The target was a DUF600 domain-containing protein from Vibrionaceae.

Target sequence: MNHTQDPQEIYEKIGQLIWSIFPDNGLEAYFYMQIYKTSTEKVYNWLTENGDKARYGFGDAPYNVYDKIEEQLKVLQQHEIFKKEPWTHCKVTVTDEGKLTINFAYIENENSWPGLYMRGVSELTVEEADEYGIPYEDWVKQQNKKAKA

Starting minibinder sequence: GPDLGFNKAQEIALAQIMARLEELIGDSYRDFDKVAEAFENDPELQALLKKFLKLKGLDFESLDKAIAIMVAIINSFDDKQIQELYELAKKQ

Folding the sequences together gives this model.
């Protein structure tokens, strides 16, 4: 049992990892994570000094750092402090001043928006899209792409 | 809308798919009928699609559903992202 690991140590490690890749032009960096038993998804982007969202190009991401952050977030998810308040999604924010916050969400259904997108949102009825919390604008956008393609 | 994230192996598989599509249908990667036809008729594309879905942890139920997923992913990318995938494929 690893209940001797202080959650603060986990938070500090995550912060150090994100800081190690903190972009020179960044005001805030965002690491998003979805963790289910059978799948994980992770996204990294940041807010630039100009107010734009930026990301690494395909092939250019610091994949090893992402994997280390994912490892720490998986440890955090299983920590006893979340026994009564489990989560499946989180957003880690680090500011250019080095301040870290983590926001958590619990979405019981593995068919949440990121998972549904990977499983073909365009095949959903509008009722299913609404039930799964897919923004109507995004669902319509996918329907229009399907019809035009 | 939600952002999509991919690990390195998944990005390489996507890049390989896009490079093969470019060989078969050129710039028509936004034309659903041409993309679907390419996947339906090209064994190399089908193998790449199976590889990508396996890397995402998704079961391959039918070719039709797999194509729909791939079309949705391709259409979520802007032109800059498509060019990044072409460049990634050249490095392989």
């Amino acid at each position: 049992m690893n209940h001797t690991q202080d959650p603060q140590e986990i938070y500090e490690k995550i912060g150090q990892l994100i800081w190690s890749i903190f972009p020179d032009n960044g005001l805030e960096a965002y690491f998003y994570m979805q963790i289910y038993k059978t799948s994980t998804e992770k996204v990294y982007n940041w807010l630039t000094e100009n107010g734009d969202k930026a990301r690494y190009g395909f092939g250019d991401a610091p994949y090893n750092v992402y994997d280390k952050i994912e490892e720490q977030l998986k440890v955090l998810q299983q920590h006893e402090i979340f026994k009564k308040e489990p989560w499946t999604h989180c957003k880690v924010t680090v500011t250019d001043e080095g301040k870290l916050t983590i926001n958590f969400a619990y979405i019981e259904n593995e068919n949440s928006w990121p998972g549904l997108y990977m499983r073909g949102v365009s095949e959903l009825t509008v009722e299913e899209a609404d039930e799964y919390g897919i923004p109507y604008e995004d669902w319509v956008k996918q329907q229009n792409k399907k019809a035009k393609a | 809308g939600p952002d999509l994230g991919f690990n390195k192996a998944q990005e390489i598989a996507l890049a390989q798919i896009m490079a093969r599509l470019e060989e078969l249908i050129g710039d028509s990667y936004r034309d659903f009928d041409k993309v679907a036809e390419a996947f339906e008729n090209d064994p190399e594309l089908q193998a790449l699609l199976k590889k990508f879905l396996k890397l995402k942890g998704l079961d391959f139920e039918s070719l039709d559903k797999a194509i729909a997923i791939m079309v949705a992913i391709i259409n979520s990318f802007d032109d800059k992202q498509i060019q990044e995938l072409y460049e990634l494929a050249k490095k392989q």

Every structure and every change in binding described here was computed, and none was measured.

The first step, p.Lys8Gly, removed a side chain in the binder's helix 1 that rested against target Tyr63. The predicted interface was plausibly as stable as before, and the starting sequence remained the working design. Gly8 hardly reached Tyr63, and the binder shifted, losing contacts with target Asn45 and Arg119. The lysine's packing apparently counted for little.

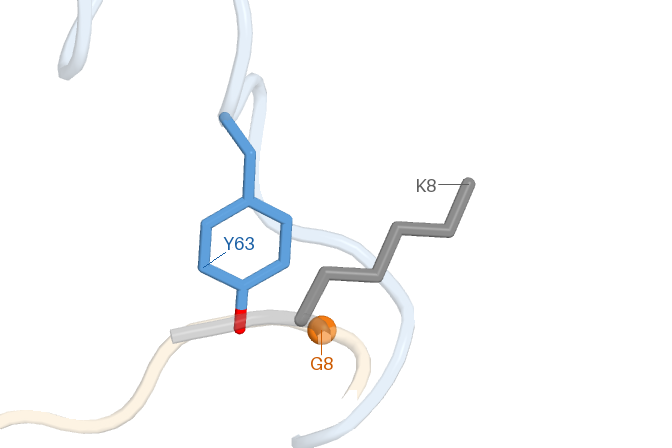
The mutation p.Lys8Gly beside target Tyr63, with the old side chain gray, the new one orange and target residues blue. Dashes in these pictures mark polar contacts in a single prediction; a bond that most other predictions lack is treated as absent in the text.

The next step paired p.Phe6Trp with p.Glu11Lys. Both old residues touched target Phe58, Phe6 from a loop and Glu11 from helix 1. Glu11 also lay against target Tyr63 and hydrogen-bonded to it and to the target's Gly59 backbone. The prediction flagged the pair as probably far looser than the working design. No reliable pose emerged, and neither mutation could be blamed individually.

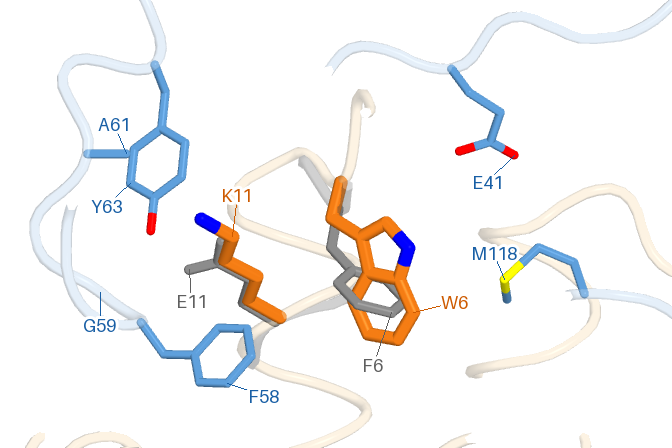
The mutations p.Phe6Trp and p.Glu11Lys, overlaid on the earlier pose near target Phe58, Gly59 and Tyr63.

With p.Glu11Ala, that same glutamate was changed alone. Assuming the binder acquired it, the complex was expected to be far less stable. The binder could not be placed with confidence. Alanine has neither the carboxylate nor the reach of glutamate, which suggested that the hydrogen bonds and packing here anchored the binder.

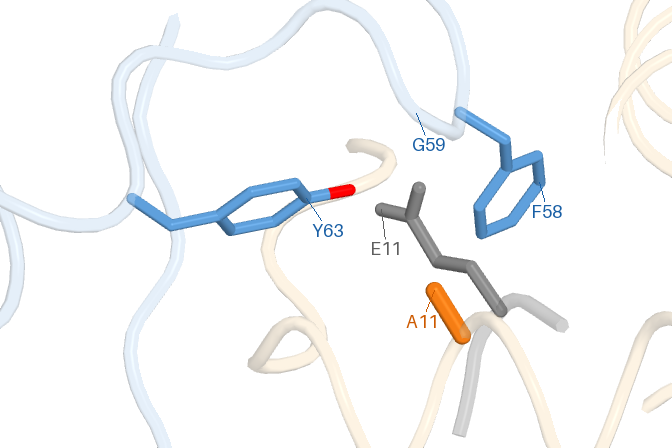
The mutation p.Glu11Ala with target Phe58, Gly59 and Tyr63.

In binder helix 2, p.Phe32Ser replaced a ring that had no consistent contact with the target. The modelled interface was plausibly more stable, and this variant became the working design. Ser32 made no lasting contact either, but the pose moved, parting binder Asp3 from target Asn45 and binder Leu4 from target Tyr117. The contacts did not explain the gain.

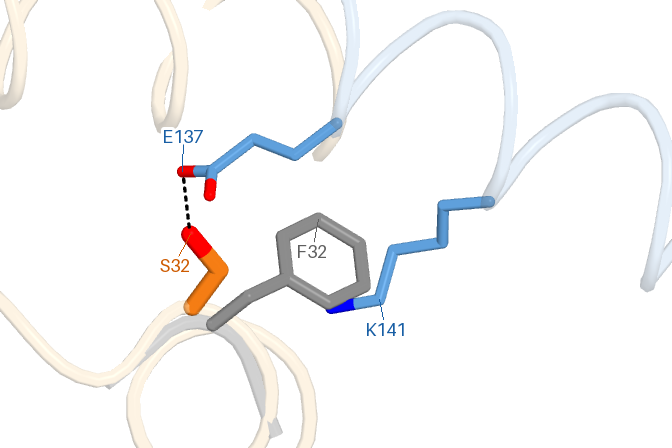
The mutation p.Phe32Ser with target Glu137 and Lys141, the old binder overlaid on the new pose.

In binder helix 3, p.Lys56Asn changed a lysine that formed a salt bridge with target Glu41. Predicted binding was probably far looser than in the working design. There was no dependable pose to inspect, but a short, neutral amide could not have supplied the same charge pairing.

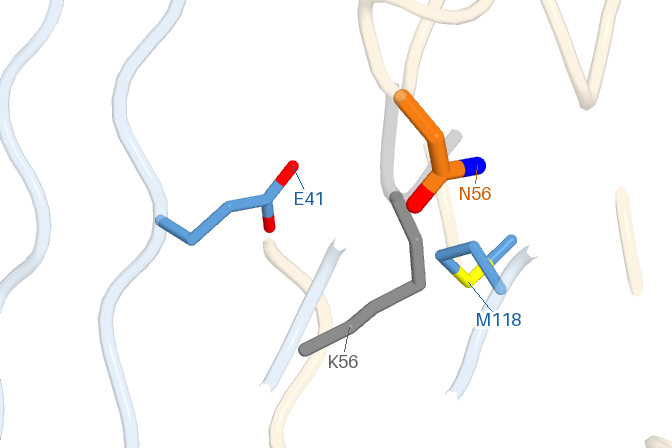
The mutation p.Lys56Asn with target Glu41 and Met118.

The following step, p.Lys56Met, exchanged that bridging lysine for an uncharged side chain of similar length. With methionine in place, the complex was expected to be far less stable. The pose was again uncertain. Length alone seemed insufficient, pointing to the positive charge as what target Glu41 required.

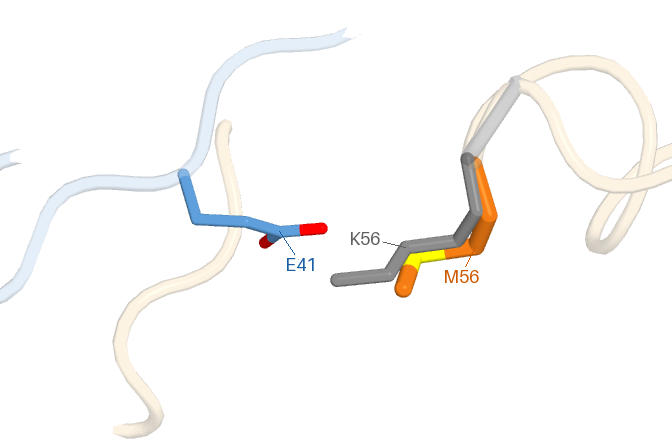
The mutation p.Lys56Met, overlaid on the earlier pose beside target Glu41.

Next, p.Leu4Phe and p.Gln81Met came together. The binder's loop residue Leu4 only grazed target Val43, while Gln81 in helix 5 lay against target Arg55 and Phe58. The computed interface was plausibly more stable, and both mutations entered the working design. Phe4 met target Trp113, and Met81 kept the glutamine's partners. New hydrogen bonds joined the backbones of binder Gly5 and Gly57 to target Glu41 and Thr38, respectively, and binder Lys65 to the backbone of target Met118. Aromatic packing on Trp113 or a less polar neighbor for Phe58 may have helped, but neither mutation was tried alone.

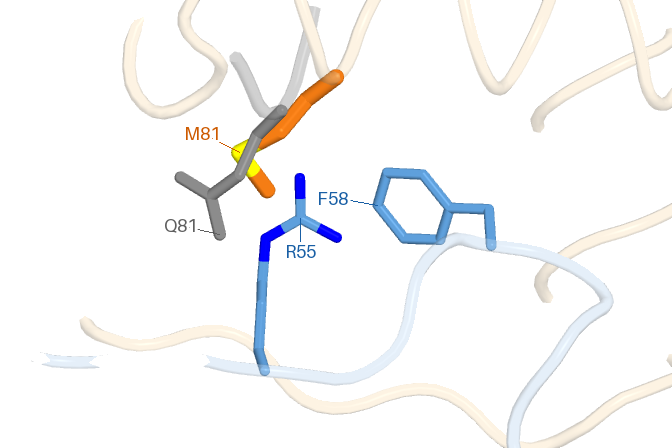
The mutation p.Gln81Met with target Arg55 and Phe58.

The mutation p.Glu84Ala trimmed a helix 5 residue that formed a salt bridge with target Arg55, touched target Gly57 and Phe58, and hydrogen-bonded to the Phe58 backbone. It was flagged in the prediction as probably far looser than the working design. Ala84 scarcely touched Phe58, and the binder moved, losing its Phe4 packing and its Gly5 and Gly57 hydrogen bonds. The glutamate likely helped to position distant parts of the interface too.

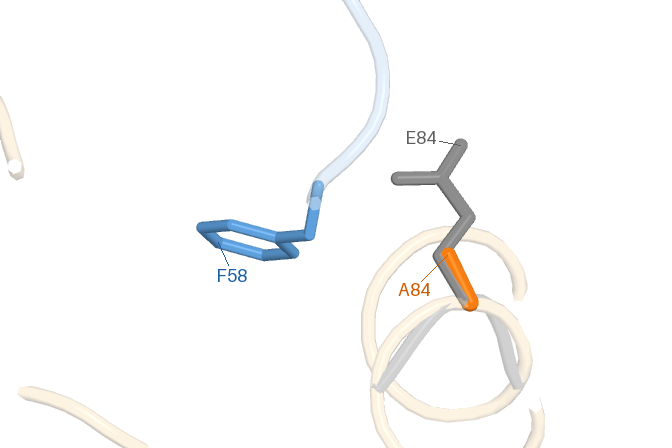
The mutation p.Glu84Ala with target Phe58, the old binder overlaid on the new pose.

Then p.Gly5Asn added a side chain where the binder's loop backbone bonded to target Glu41. Assuming this change, the modelled complex was far less stable. In a shifted pose, Asn5 hydrogen-bonded to the backbones of target Lys42 and Tyr44 and leaned on Val43, while contacts with target Thr38, Pro114 and Met118 were lost elsewhere. The new local bonds seemingly came at the expense of the overall fit.

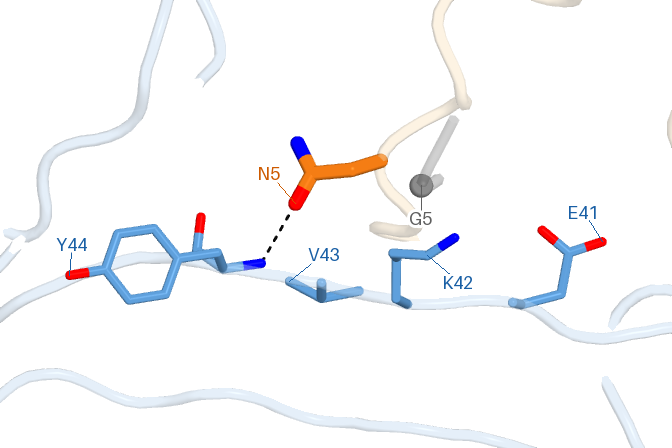
The mutation p.Gly5Asn with target Glu41, Lys42, Val43 and Tyr44.

With p.Glu84Ser, a small hydroxyl-bearing residue replaced the glutamate that engaged target Arg55, Gly57 and Phe58. The predicted interface was plausibly less stable. Ser84 kept the hydrogen bond to the Phe58 backbone but not the salt bridge. Binder Met81 gained a contact with target Gly57, while the binder's own Gly5 and Gly57 lost their bonds. The retained hydrogen bond may explain why serine cost less than alanine.

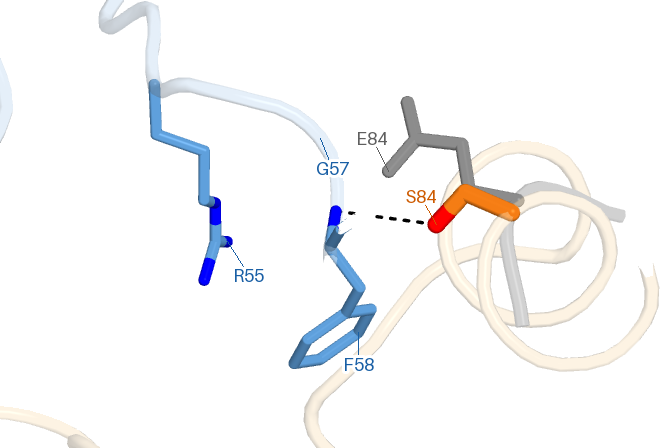
The mutation p.Glu84Ser with target Arg55, Gly57 and Phe58.

Further along helix 5, p.Leu88Thr altered a leucine that covered target Phe58 and Gly59. Computed binding was probably far looser than in the working design. Thr88 hydrogen-bonded to the Phe58 backbone, and contacts appeared with target Thr40, Lys42 and Met118. However, binder Glu11 lost its bond to target Gly59, and binder Gly5 and Gly57 lost theirs. A polar contact was apparently a poor substitute for leucine's hydrophobic cover.

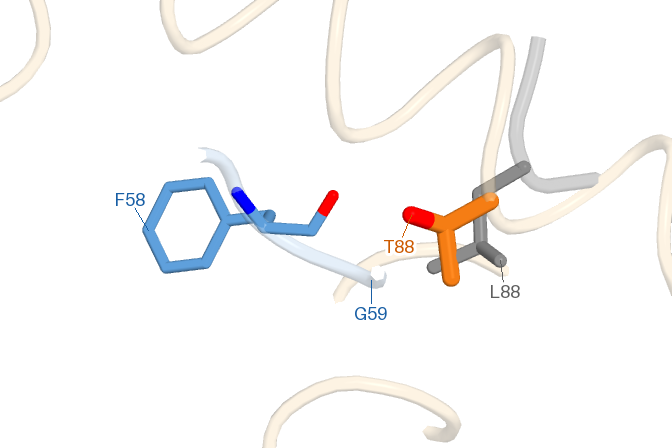
The mutation p.Leu88Thr with target Phe58 and Gly59.

In binder helix 4, p.Ile69Tyr enlarged a residue that sat against target Trp113 and Tyr117. With the tyrosine, the complex was expected to be more stable, and the mutation joined the working design. Tyr69 contacted target Pro114 and Tyr117, while binder Lys65 stopped packing against target Met118. A broad aromatic face may have suited the proline and tyrosine rings better than a branched chain did.

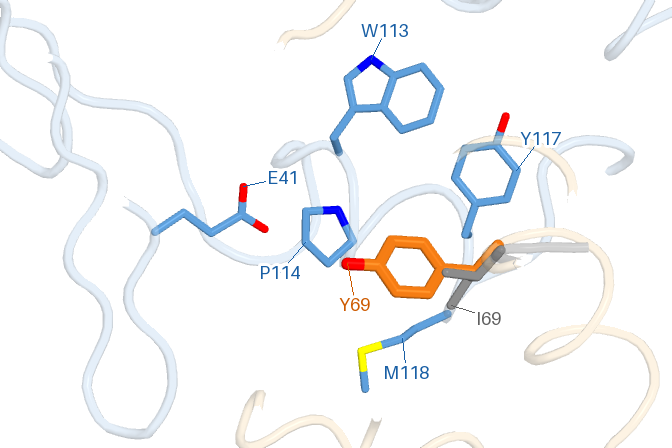
The mutation p.Ile69Tyr with target Trp113, Pro114, Tyr117 and Met118.

The next step, p.Glu11Asn, put a shorter amide in place of the glutamate that engaged target Phe58, Gly59 and Tyr63. The modelled interface was plausibly far less stable. As with alanine, no trustworthy pose resulted, so polarity without glutamate's reach and charge appeared inadequate.

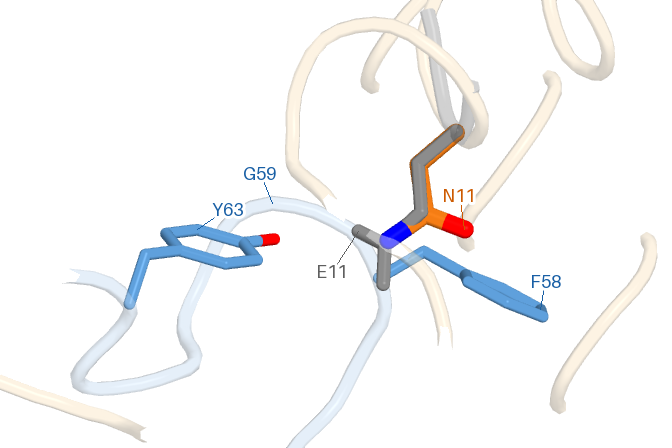
The mutation p.Glu11Asn, overlaid on the earlier pose near target Phe58, Gly59 and Tyr63.

Another step combined p.Tyr29Phe and p.Lys65Asp. The binder's loop residue Tyr29 had no regular target partner, whereas Lys65 in helix 4 touched target Arg119 and Gly120 and bonded to the Arg119 backbone. Predicted binding was probably indistinguishable from that of the working design, which was retained. Phe29 found no partner either, and Asp65 merely brushed target Tyr117, Met118 and Gly120. The lysine's contacts seemed dispensable, at least in this pairing.

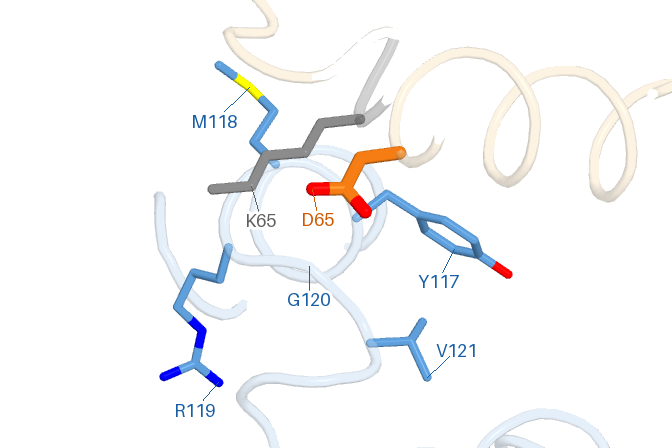
The mutation p.Lys65Asp with target Tyr117, Met118, Arg119 and Gly120.

The mutations p.Phe60Leu and p.Leu88Phe were also made jointly. The binder's loop residue Phe60 lay on target Tyr117 and Met118, and Leu88 on target Phe58 and Gly59. Assuming the binder acquired both, the complex was predicted to be less stable. Phe88 kept the leucine's partners, but Leu60 held no steady contact. Other binder residues picked up target Lys42 and Met118, while the amino-terminal loop lost contacts with target Glu41, Val43 and Phe58. Losing the ring at position 60 was a possible cause, though it was not isolated.

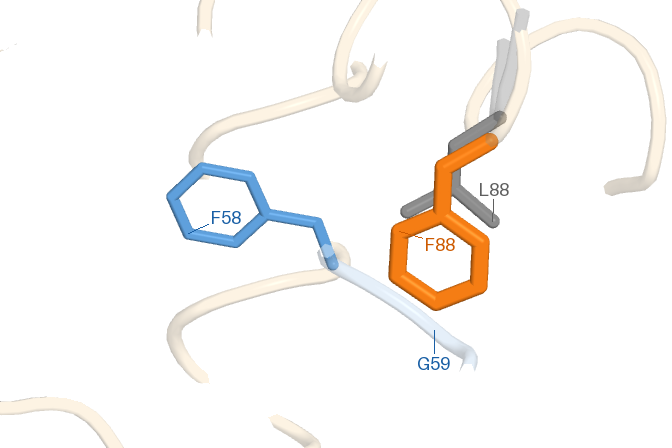
The mutation p.Leu88Phe with target Phe58 and Gly59.

Then p.Pro2Asn was paired with p.Met81His. The binder's loop residue Pro2 rested on target Trp113, and Met81 on target Arg55 and Phe58. The computed interface was plausibly far less stable. Asn2 left Trp113 and only skimmed target Tyr117, while His81 kept its packing and added a hydrogen bond to Arg55. The pose shifted, costing contacts with target Ser39, Glu41 and Val43. Both mutations put polar groups where nonpolar ones had met aromatic rings, and either could have been responsible.

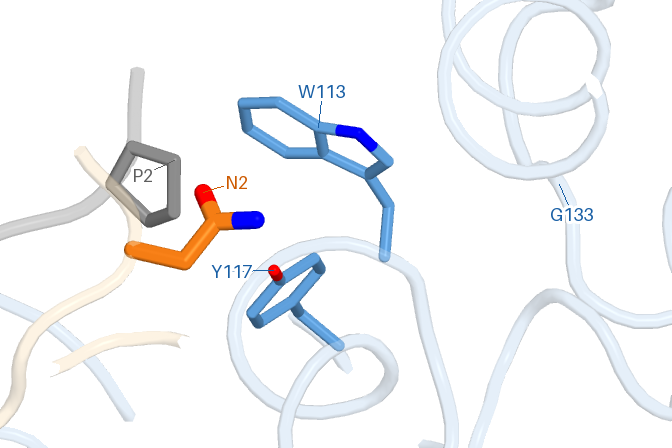
The mutation p.Pro2Asn with target Trp113, Tyr117 and Gly133.

With p.Lys56Leu, a branched hydrophobic residue replaced the lysine that paired with target Glu41 and, through its backbone, bonded to target Ser39. The prediction flagged it as probably far looser than the working design. Leu56 had no persistent target contact, and the shifted binder lost packing against target Val43, Gly57 and Phe58. Like asparagine and methionine, leucine lacked the charge, the likeliest common cause.

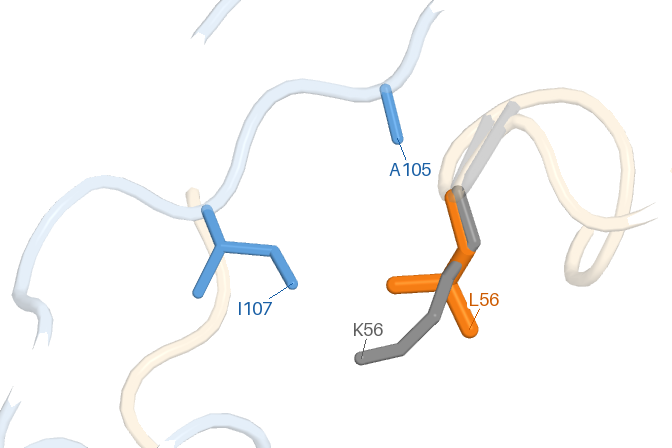
The mutation p.Lys56Leu with target Ala105 and Ile107, the old binder overlaid on the new pose.

The best design of the series carried p.Leu4Phe, p.Phe32Ser, p.Ile69Tyr and p.Gln81Met. Its predicted binding ranked far above that of the start, and its interface was modelled with confidence.

Final sequence: GPDFGFNKAQEIALAQIMARLEELIGDSYRDSDKVAEAFENDPELQALLKKFLKLKGLDFESLDKAIAYMVAIINSFDDKMIQELYELAKKQ

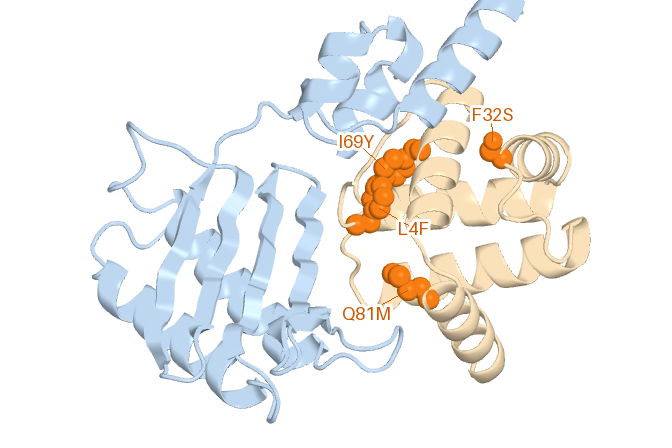
The whole final complex, with the target pale blue, the binder pale orange and side chains that differ from the start as orange spheres.

Overall, the predictions favored a binder with three charged anchors: Glu11 for target Gly59 and Tyr63, Lys56 for target Glu41, and Glu84 for target Arg55 and the Phe58 backbone. Around them, the preferred design surrounded target Phe58 with nonpolar Phe6, Phe77, Met81, Leu85 and Leu88. It met target Trp113 with Pro2 and Phe4, and covered the target's Pro114, Tyr117 and Met118 patch with aromatic Phe60 and Tyr69. Of these packing positions, only 69 and 88 were varied alone. Serine was favored over phenylalanine at binder position 32 for no evident reason, and binder Lys8 and Lys65 appeared replaceable.

The predictions disfavored shortening or neutralizing the anchors, replacing binder Gly5 with asparagine, and trading hydrophobic cover for a small polar residue at position 88. A new hydrogen bond was no sign of better predicted binding when established contacts elsewhere gave way.